Tuning a nanobody against a DUF3347 protein

The target was a DUF3347 domain-containing protein from Sphingobacteriaceae.

Target sequence: MKKVIFTLAIAAIVLSACNQTEKKDGVANATTEDVKTSKEEVIKSPVMAGYISIKDALAKDDSKAAANAALTLAKSIKGFDESSLTTEQKTAFLNIKLDALEHAEHIGDNTDKIEHQRDHFKMLSEDIYIMAKNVDASQTFYKITCPMYKNGAFWLSTTQDIKNPFYGNKMSTCGSVEETIN

Starting nanobody, numbered sequentially along the chain: QVQLQESGGGLVQPGGSLRLSCAASGDTSNIRLAGWYRQAPGHQRELVAVKTGYKYTYYTESVKGRFTISRDNARKMVYLQMNSLKPEDTAVYYCNAVPRGKVVTTLSEYQYWGQGTQVTVSS

A model of the two together, with the target as the first chain:
């Protein structure tokens, strides 16, 4: 499933692809056709997978999907594997985890308030950036920056495609890759 | 640059109380989360309490029910009310905060520390 729905306020159910990627109304179709997106890889970190799901929902102006993804992200943050961190790193990581949890739960609690979700997503992106840089991620991420949102904001993505989660359809292409994180 | 200044430490008898204060100043409009850590001689600095800007409060097990962290966002203050103090609570107490709106690249840059205030619970 690719080319996601841009529909405002749609309670779309994201259908999992068997290794690739679809749309619905009420119960027009109980299953999705398996559509391969060009460079889709399995996201190995549950934290990054949940974060990317929020990003993708906000990029489509879908506040309900963003809220649902945020609740899943909050669960994943609680289970984050810190075994590779030193004692000093774990102290700073605890602070980042608690801040990220608060923002994720705030996104999840505000299912009909996309502007509020985006405010928290900005701060969440900052926390996820630090988490990603300080743990051996077996996967490449891109830091993409848009200077227009609230004097500058960034998000992380698994691809270099520019689909802005802060503006959605209003300004989907506002962004540039500022950093590659390995 | 964010500055944190602790106050309120001192000498107290076992069972006594102290209230620590931490004032934040400098280049920050707000604080995302705040915490208190402590370090006894010969030990590593350990977490005592953390309060986020909205929902979460965490206490290390040895202080639960005795210590209370609170914030006054208007005054940019963080407090630690310490009751039923024990000799084991003797340490230098450090305020820690994560400022709002700062983007940093390392864990050590993510938070700011005060210089510490000594708490001594006499024996």
């Amino acid at each position: 499933m690719k080319k996601v729905i841009f529909t405002l306020a749609i309670a779309a159910i994201v259908l999992s692809a068997c290794n690739q990627t679809e749309k619905k109304d009420g119960v027009a179709n109980a299953t999705t056709e398996d559509v391969k997106t060009s460079k889709e890889e399995v996201i190995k970190s549950p934290v990054m997978a949940g974060y990317i799901s929020i990003k993708d929902a906000l990029a489509k102006d879908d506040s309900k999907a963003a809220a649902n993804a945020a609740l899943t992200l909050a669960k994943s943050i609680k289970g984050f594997d810190e075994s590779s961190l030193t004692t000093e790193q774990k102290t700073a990581f605890l602070n980042i985890k608690l801040d990220a949890l608060e923002h994720a739960e705030h996104i999840g609690d505000n299912t009909d308030k996309i502007e509020h979700q985006r405010d928290h997503f900005k701060m969440l992106s900052e926390d996820i950036y630090i988490m990603a840089k300080n743990v051996d991620a077996s996967q490449t991420f891109y830091k993409i920056t848009c200077p227009m949102y609230k004097n500058g904001a960034f998000w992380l993505s698994t691809t270099q495609d520019i689909k802005n989660p802060f503006y959605g359809n209003k300004m989907s292409t506002c962004g540039s890759v500022e950093e590659t994180i390995n | 640059q964010v500055q944190l200044q602790e106050s309120g430490g001192g000498l107290v008898q076992p069972g006594g109380s102290l209230r620590l204060s931490c004032a934040a100043s400098g280049d920050t409009s707000n604080i995302r989360l705040a915490g208190w850590y402590r370090q006894a001689p010969g030990h590593q600095r350990e977490l005592v309490a953390v309060k986020t800007g909205y929902k979460y409060t965490y206490y290390t097990e040895s202080v639960k029910g005795r210590f209370t962290i609170s914030r006054d966002n208007a005054r940019k203050m963080v407090y630690l009310q310490m009751n039923s103090l024990k000799p084991e609570d003797t340490a230098v107490y450090y305020c820690n905060a994560v400022p709002r709106g700062k983007v940093v690249t390392t864990l050590s840059e993510y938070q700011y520390w005060g210089q510490g205030t000594q708490v001594t619970v006499s024996s």

All structures and effects on binding below are a prediction model's estimates, presumably reasonable but never measured.

Trial 1 made the changes Y56S and L107R in the starting nanobody, the first parent. In CDR2, Tyr56 lay against the target's Leu98, Leu101, Glu102 and Glu105, while Leu107 in CDR3 touched its Gln89, Ala92, Ile130 and Asn134. When these changes were introduced, the predicted complex was weaker, and the parent was kept. Ser56 still reached Leu101 and hydrogen-bonded to Glu105, but Arg107 found no stable partner and the binder shifted. Lost hydrophobic packing at either site may have been responsible.

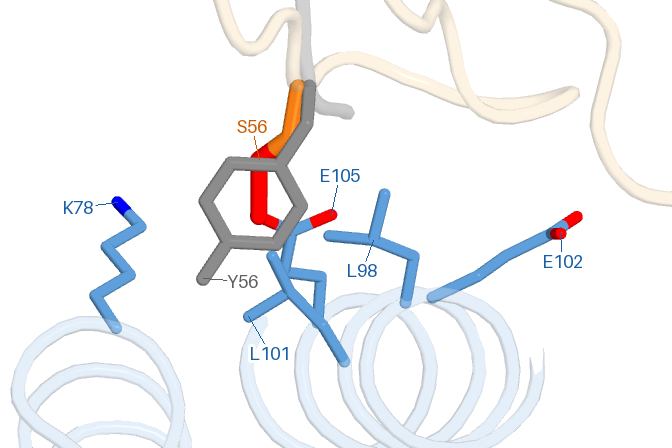
Y56S beside target Leu98, Leu101, Glu102 and Glu105, with the old side chain gray, the new one orange and target residues blue. Dashes in these pictures mark polar contacts in a single prediction; the text follows the consensus of the predictions, so the two can differ.

Trial 2 paired L107R with N96Y, replacing an asparagine that hydrogen-bonded to the target's Asn95. The pair pushed predicted binding essentially nowhere, so the parent stayed. In a shifted pose, Tyr96 only grazed Asn95 and Arg107 again had no lasting contact. Leu107 therefore seemed dispensable here, unless the new tyrosine somehow offset its loss.

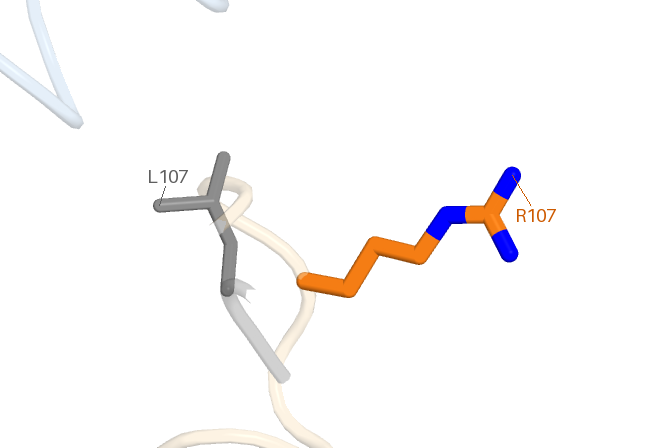
L107R, with the parent laid onto the new pose and no target residue near enough to draw.

Trial 3 combined Y56S with L33E, at a CDR1 leucine resting on the target's Asn95. The prediction flagged a possible affinity loss, and both changes were dropped. Glu33 hydrogen-bonded to the backbone of target Asp99 but sat near its negative charge. Ser56 kept only its bond to target Glu105, and the binder's Lys55 lost its salt bridge to that residue. Charge repulsion and reduced packing were both plausible causes.

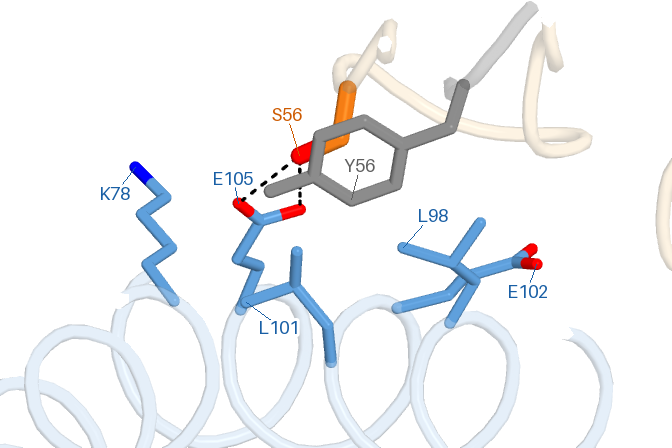
Y56S with target Lys78, Leu98, Leu101, Glu102 and Glu105.

Trial 4 tested R32H, R100G and Y110F. Arg32 formed salt bridges with the target's Asp99, Glu126 and Asp127, and Arg100 touched its Met123. Tyr110 lay on target Ile96 and Ile130 and hydrogen-bonded to Asp127. With these changes, affinity was expected to decrease, and the parent stood. His32 touched only Met123, Gly100 lost contact, and Phe110 still packed but lacked the hydroxyl for the bond. Together, the changes probably left the target's acidic cluster short of partners.

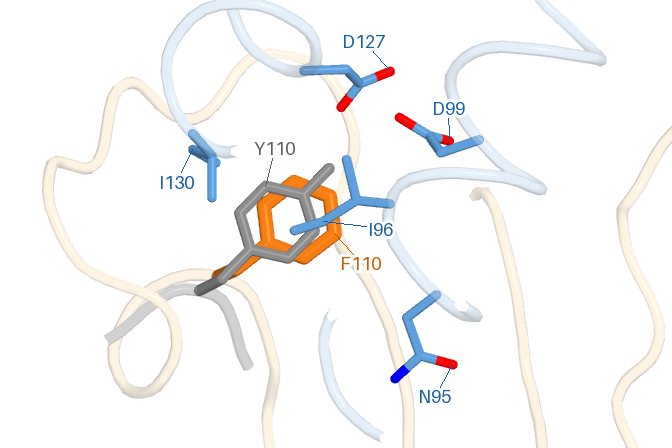
Y110F among target Asn95, Ile96, Asp127 and Ile130.

Trial 5 brought in G53N, Y56D and N96G. The backbone of Gly53 hydrogen-bonded to target Glu102, near the patch covered by Tyr56, and Asn96 bonded to target Asn95. Following these changes, the modelled complex showed roughly unchanged binding, and none was adopted. Asn53 scarcely reached Glu102, Gly96 lost contact, and Asp56 touched target Leu101 close to the like charge of Glu105. The binder's Tyr54, however, gained contacts with target Glu105 and Asp109, which may have compensated.

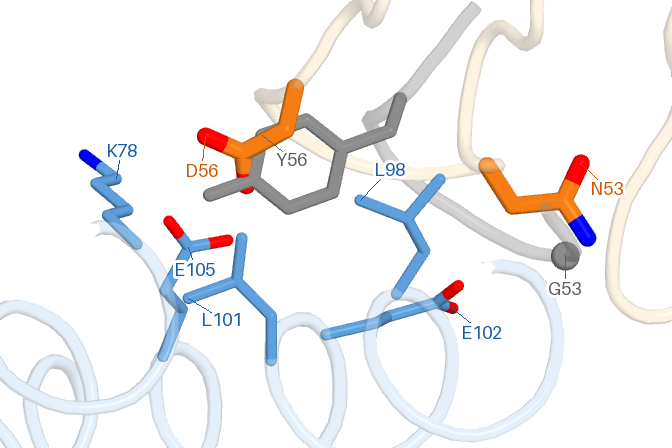
Y56D and G53N near target Leu101, Glu102 and Glu105.

Trial 6 tried Y56N, again removing the ring from target Leu98 and its neighbors, with T106G, at a threonine that just brushed target Ile130. The model suggested that affinity remained about where it was, so the parent was retained. Asn56 touched target Leu101 and hydrogen-bonded to Glu102 and Glu105. The binder moved, and its Arg32 lost the bridges to target Glu126 and Asp127. The added hydrogen bond perhaps helped to balance these losses.

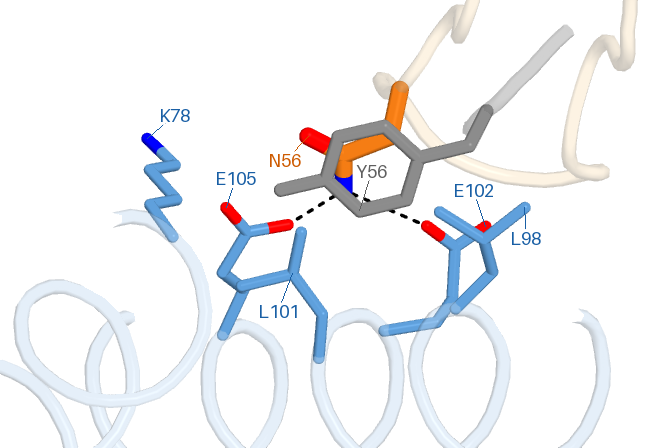
Y56N facing target Leu98, Leu101, Glu102 and Glu105.

Trial 7 applied R32F and Y110N to the arginine in the target's acidic cluster and the tyrosine on its Ile96 and Ile130. When both were introduced, the computed complex was weaker, and the variant was set aside. Phe32 merely leaned on target Asp99, Asn110 made no stable contact, and the binder shifted, its Arg100 now pairing with Asp99. As in trial 4, removing the charge at position 32 was a likely cost, although position 110 changed both times.

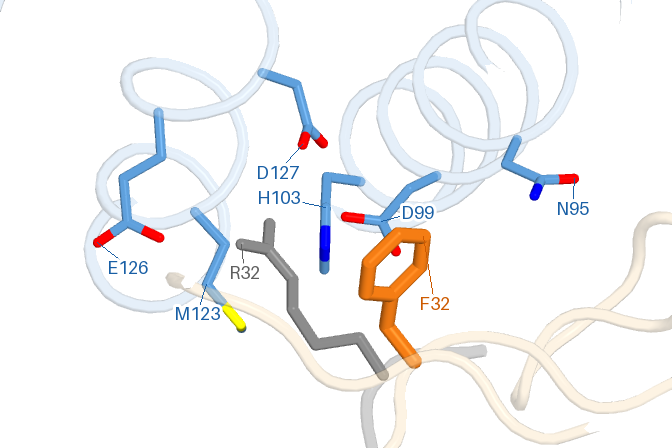
R32F amid target Asp99, Met123, Glu126 and Asp127.

Trial 8 made Y54H, N96L and Y110I. Tyr54 rested on target Glu102 and His106, while Asn96 and Tyr110 bonded to target Asn95 and Asp127, respectively. Overall, predicted binding hardly moved, and the parent remained. His54 held on to Glu102, Leu96 and Ile110 fell out of contact, and a shift brought the binder's Thr105 against target Asn134. This tolerance at position 110 hinted that losing Tyr110 had not been the main problem in trials 4 and 7.

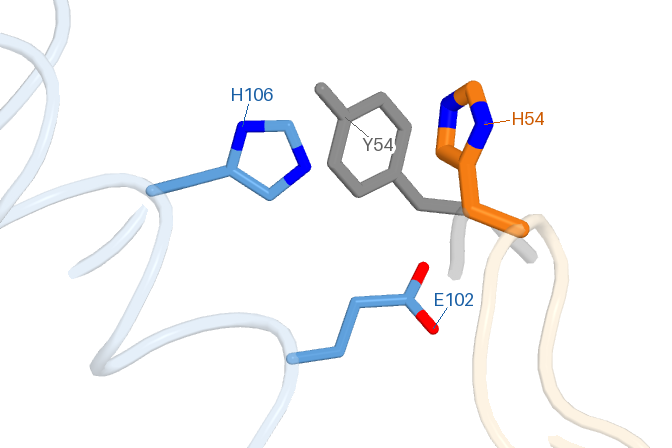
Y54H next to target Glu102 and His106.

Trial 9 introduced T52S and Q111K. Thr52 touched target Leu98 and hydrogen-bonded to Glu102, while Gln111 touched target Ala92 and bonded to Asn95. The prediction flagged a possible affinity gain, and this variant became the parent. Ser52 preserved the threonine's contacts, whereas Lys111 had no regular partner. The binder resettled, with Thr105 meeting target Asn134 and Arg32 giving up its bridge to target Asp99. These contacts did not readily explain the gain.

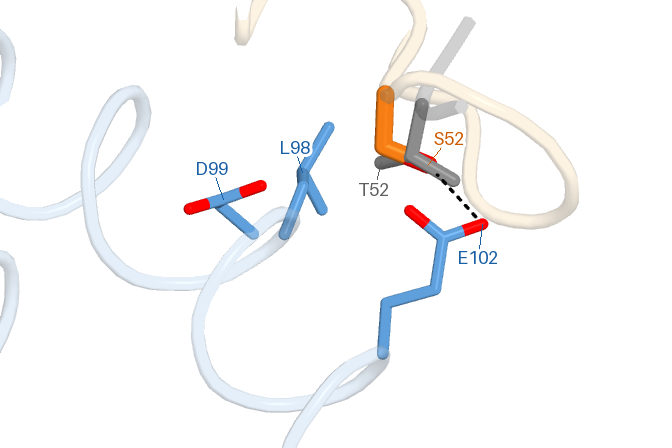
T52S beside target Leu98, Asp99 and Glu102.

Trial 10 put Y54R and R100T into the new parent, where Tyr54 lay on target Glu102 and Arg100 bridged to target Asp99 and touched Met123. In that event, affinity was predicted to fall, so neither change was kept. Arg54 retained only the backbone bond to Glu102, and Thr100 lost touch with the target. The missing salt bridge may have mattered especially because Arg32 no longer supplied one to Asp99.

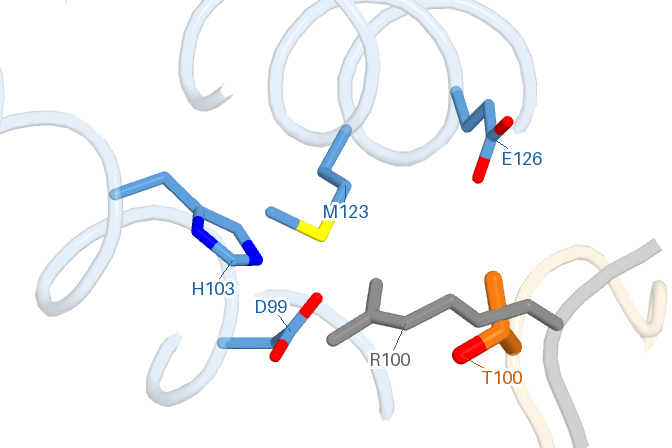
R100T with target Asp99, His103, Met123 and Glu126.

Trial 11 combined V50I, at a valine touching target Leu94, with Y54K, at the tyrosine on target Glu102. Following these changes, the complex showed much the same predicted binding, and the parent stayed. The longer Ile50 reached target Leu98 as well as Leu94, while Lys54 kept just the backbone bond. That bond survived with histidine, arginine and lysine, suggesting that position 54 worked largely through its main chain.

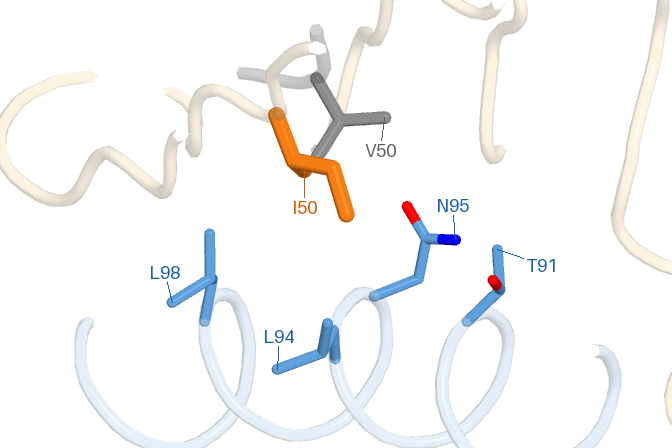
V50I near target Thr91, Leu94, Asn95 and Leu98.

Trial 12 tested S52H, Y56I and V103Y. Ser52 and Tyr56 both touched target Leu98 and bonded to Glu102 and Glu105, respectively, while Val103 skimmed target Ile130. The model suggested that affinity was far lower than before, and the changes were discarded. It could not place the binder reliably, so no new contacts could be read. One possibility was that histidine crowded a site where only small serine and threonine had sat.

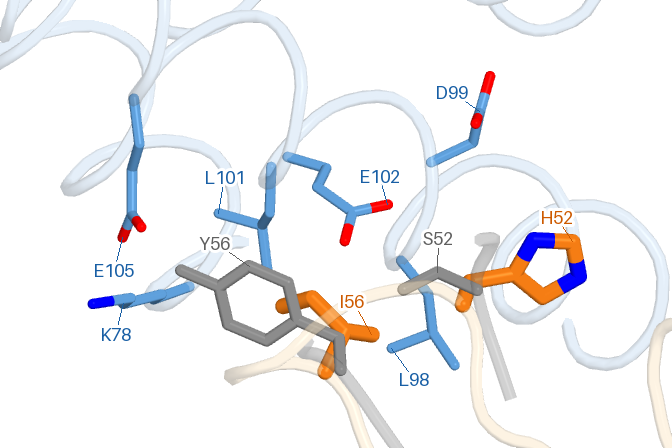
Y56I and S52H laid onto the parent's pose, near target Leu98, Glu102 and Glu105.

Trial 13 made G53K, Y56D and Y110W. Gly53 bonded through its backbone to target Glu102, Tyr56 covered the same helix, and Tyr110 now bonded to target Asn95. Together, the changes pushed predicted binding sharply downward, leaving the parent in place. No dependable pose emerged to show why. Asp56 may have been repelled by target Glu105, but it had been tolerated in trial 5, so the other changes or the different parent probably contributed.

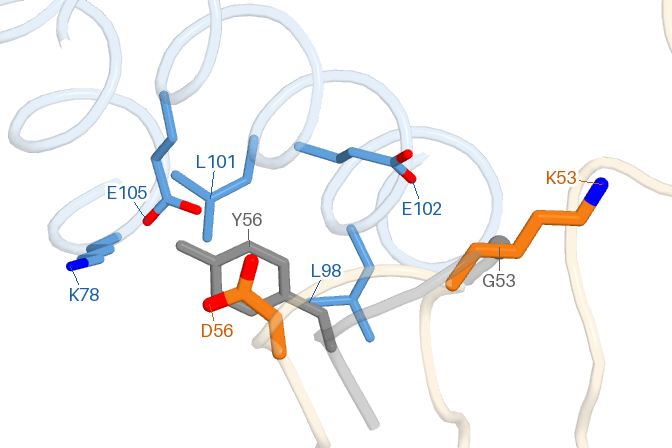
Y56D and G53K with target Leu98, Leu101, Glu102 and Glu105.

Trial 14 tried R32K and G101T. Arg32 lay against target Asp99 and bridged to Asp127, while Gly101 hardly reached target Glu126. The model flagged a possible gain in affinity, and both changes passed into the parent. Lys32 kept the arginine's contacts, as histidine and phenylalanine had not, which fitted a preference for positive charge. Thr101 had no persistent contact, but the neighboring Arg100 gained a hydrogen bond to target His103, so the benefit may have been indirect.

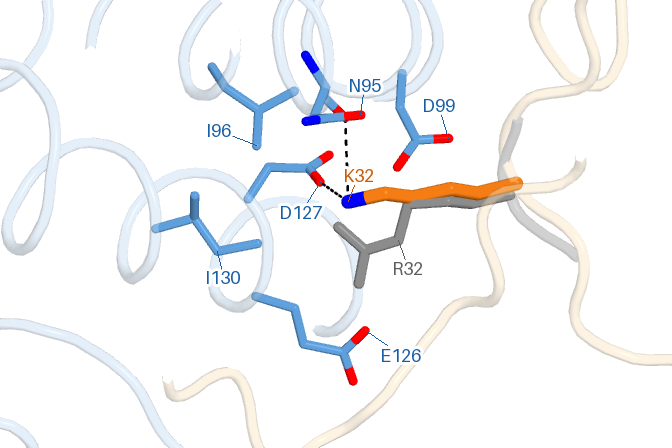
R32K among target Asn95, Asp99, Glu126 and Asp127.

Trial 15 altered CDR3 with K102V and V104A. Lys102 only brushed the target's Glu126, Asn151, Gly152 and Phe154, and Val104 rested on its Ile130. With this pair, affinity was expected to increase, and the variant took over as parent. In a shifted pose, a backbone hydrogen bond linked Val102 to target Asn95, which Ala104 touched lightly. Lys32 also gained contacts with Asn95, and Tyr56 packed against target Glu105 again. The gain plausibly came from reseating the binder more than from the new side chains' own packing.

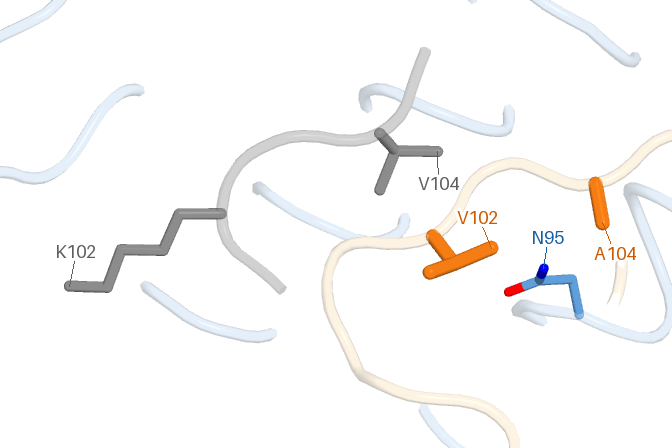
K102V and V104A near target Asn95, with the parent laid onto the new pose.

Trial 16 introduced K32R, G53Q and P99S. Lys32 engaged the target's Asn95, Asp99 and Asp127, Gly53 bonded to its Glu102, and Pro99 had no stable contact. Following these changes, the modelled complex showed improved binding, and all were kept. The binder moved again, and Arg32 bridged to target Asp99 and Glu126 and touched Met123. Gln53 preserved the backbone bond, and Ser99 still had no partner. Added packing by the binder's Leu33, Lys55 and Tyr58 may have helped, but no single change could be credited.

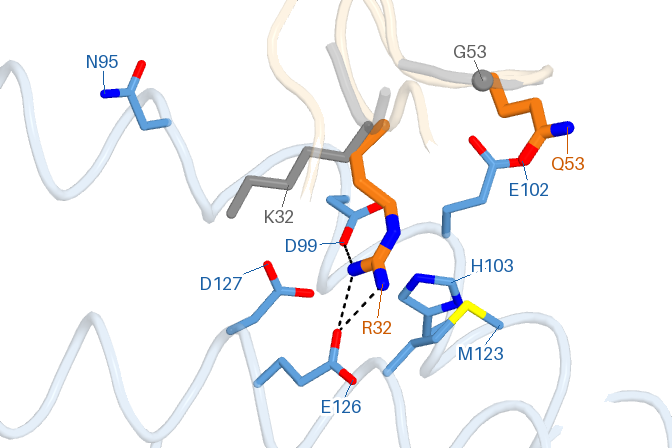
K32R and G53Q with target Asp99, Glu102, Met123 and Glu126.

That variant was the best overall, predicted to bind far better than the start and modelled with a confident interface. It carried T52S, G53Q, P99S, G101T, K102V, V104A and Q111K, with position 32 back to arginine.

Final sequence: QVQLQESGGGLVQPGGSLRLSCAASGDTSNIRLAGWYRQAPGHQRELVAVKSQYKYTYYTESVKGRFTISRDNARKMVYLQMNSLKPEDTAVYYCNAVSRTVVATTLSEYKYWGQGTQVTVSS

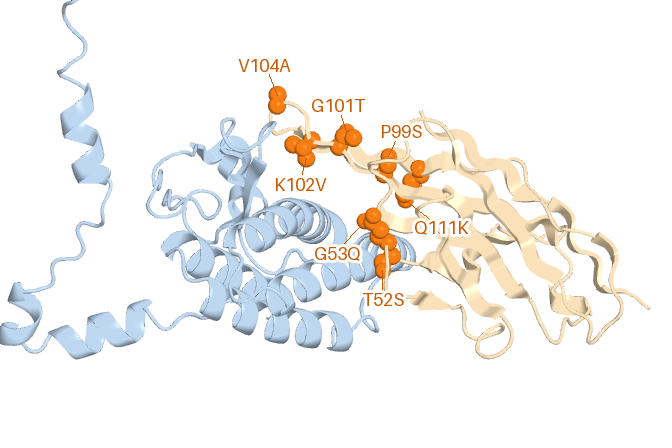
The final complex, with the target pale blue, the binder pale orange and side chains that differ from the start as orange spheres.

The predictions favored positive charge opposite the target's Asp99, Glu126 and Asp127, supplied by arginine or lysine at binder position 32 and arginine at 100. In CDR2, they favored a small hydroxyl residue at 52 and backbone bonds from positions 53 to 55, all directed at target Glu102, with Lys55 pairing with target Glu105. Tyrosine at 56 covered that helix most fully, although asparagine and aspartate were each tolerated in one combination.

Hydrophobic side chains completed the favored interface: Leu33, Leu47, Val50 and Tyr58 lay around the target's Leu94 and Leu98, and Leu107 ended up on its Tyr129, Ile130 and Phe154. The binder's Thr105 added hydrogen bonds to target Lys143 and Glu178. The predictions disfavored combinations that removed the charge at 32 or 100, put an acid at 33, enlarged 52, or placed serine or isoleucine at 56. Because every trial changed several residues, each of these preferences remained an inference.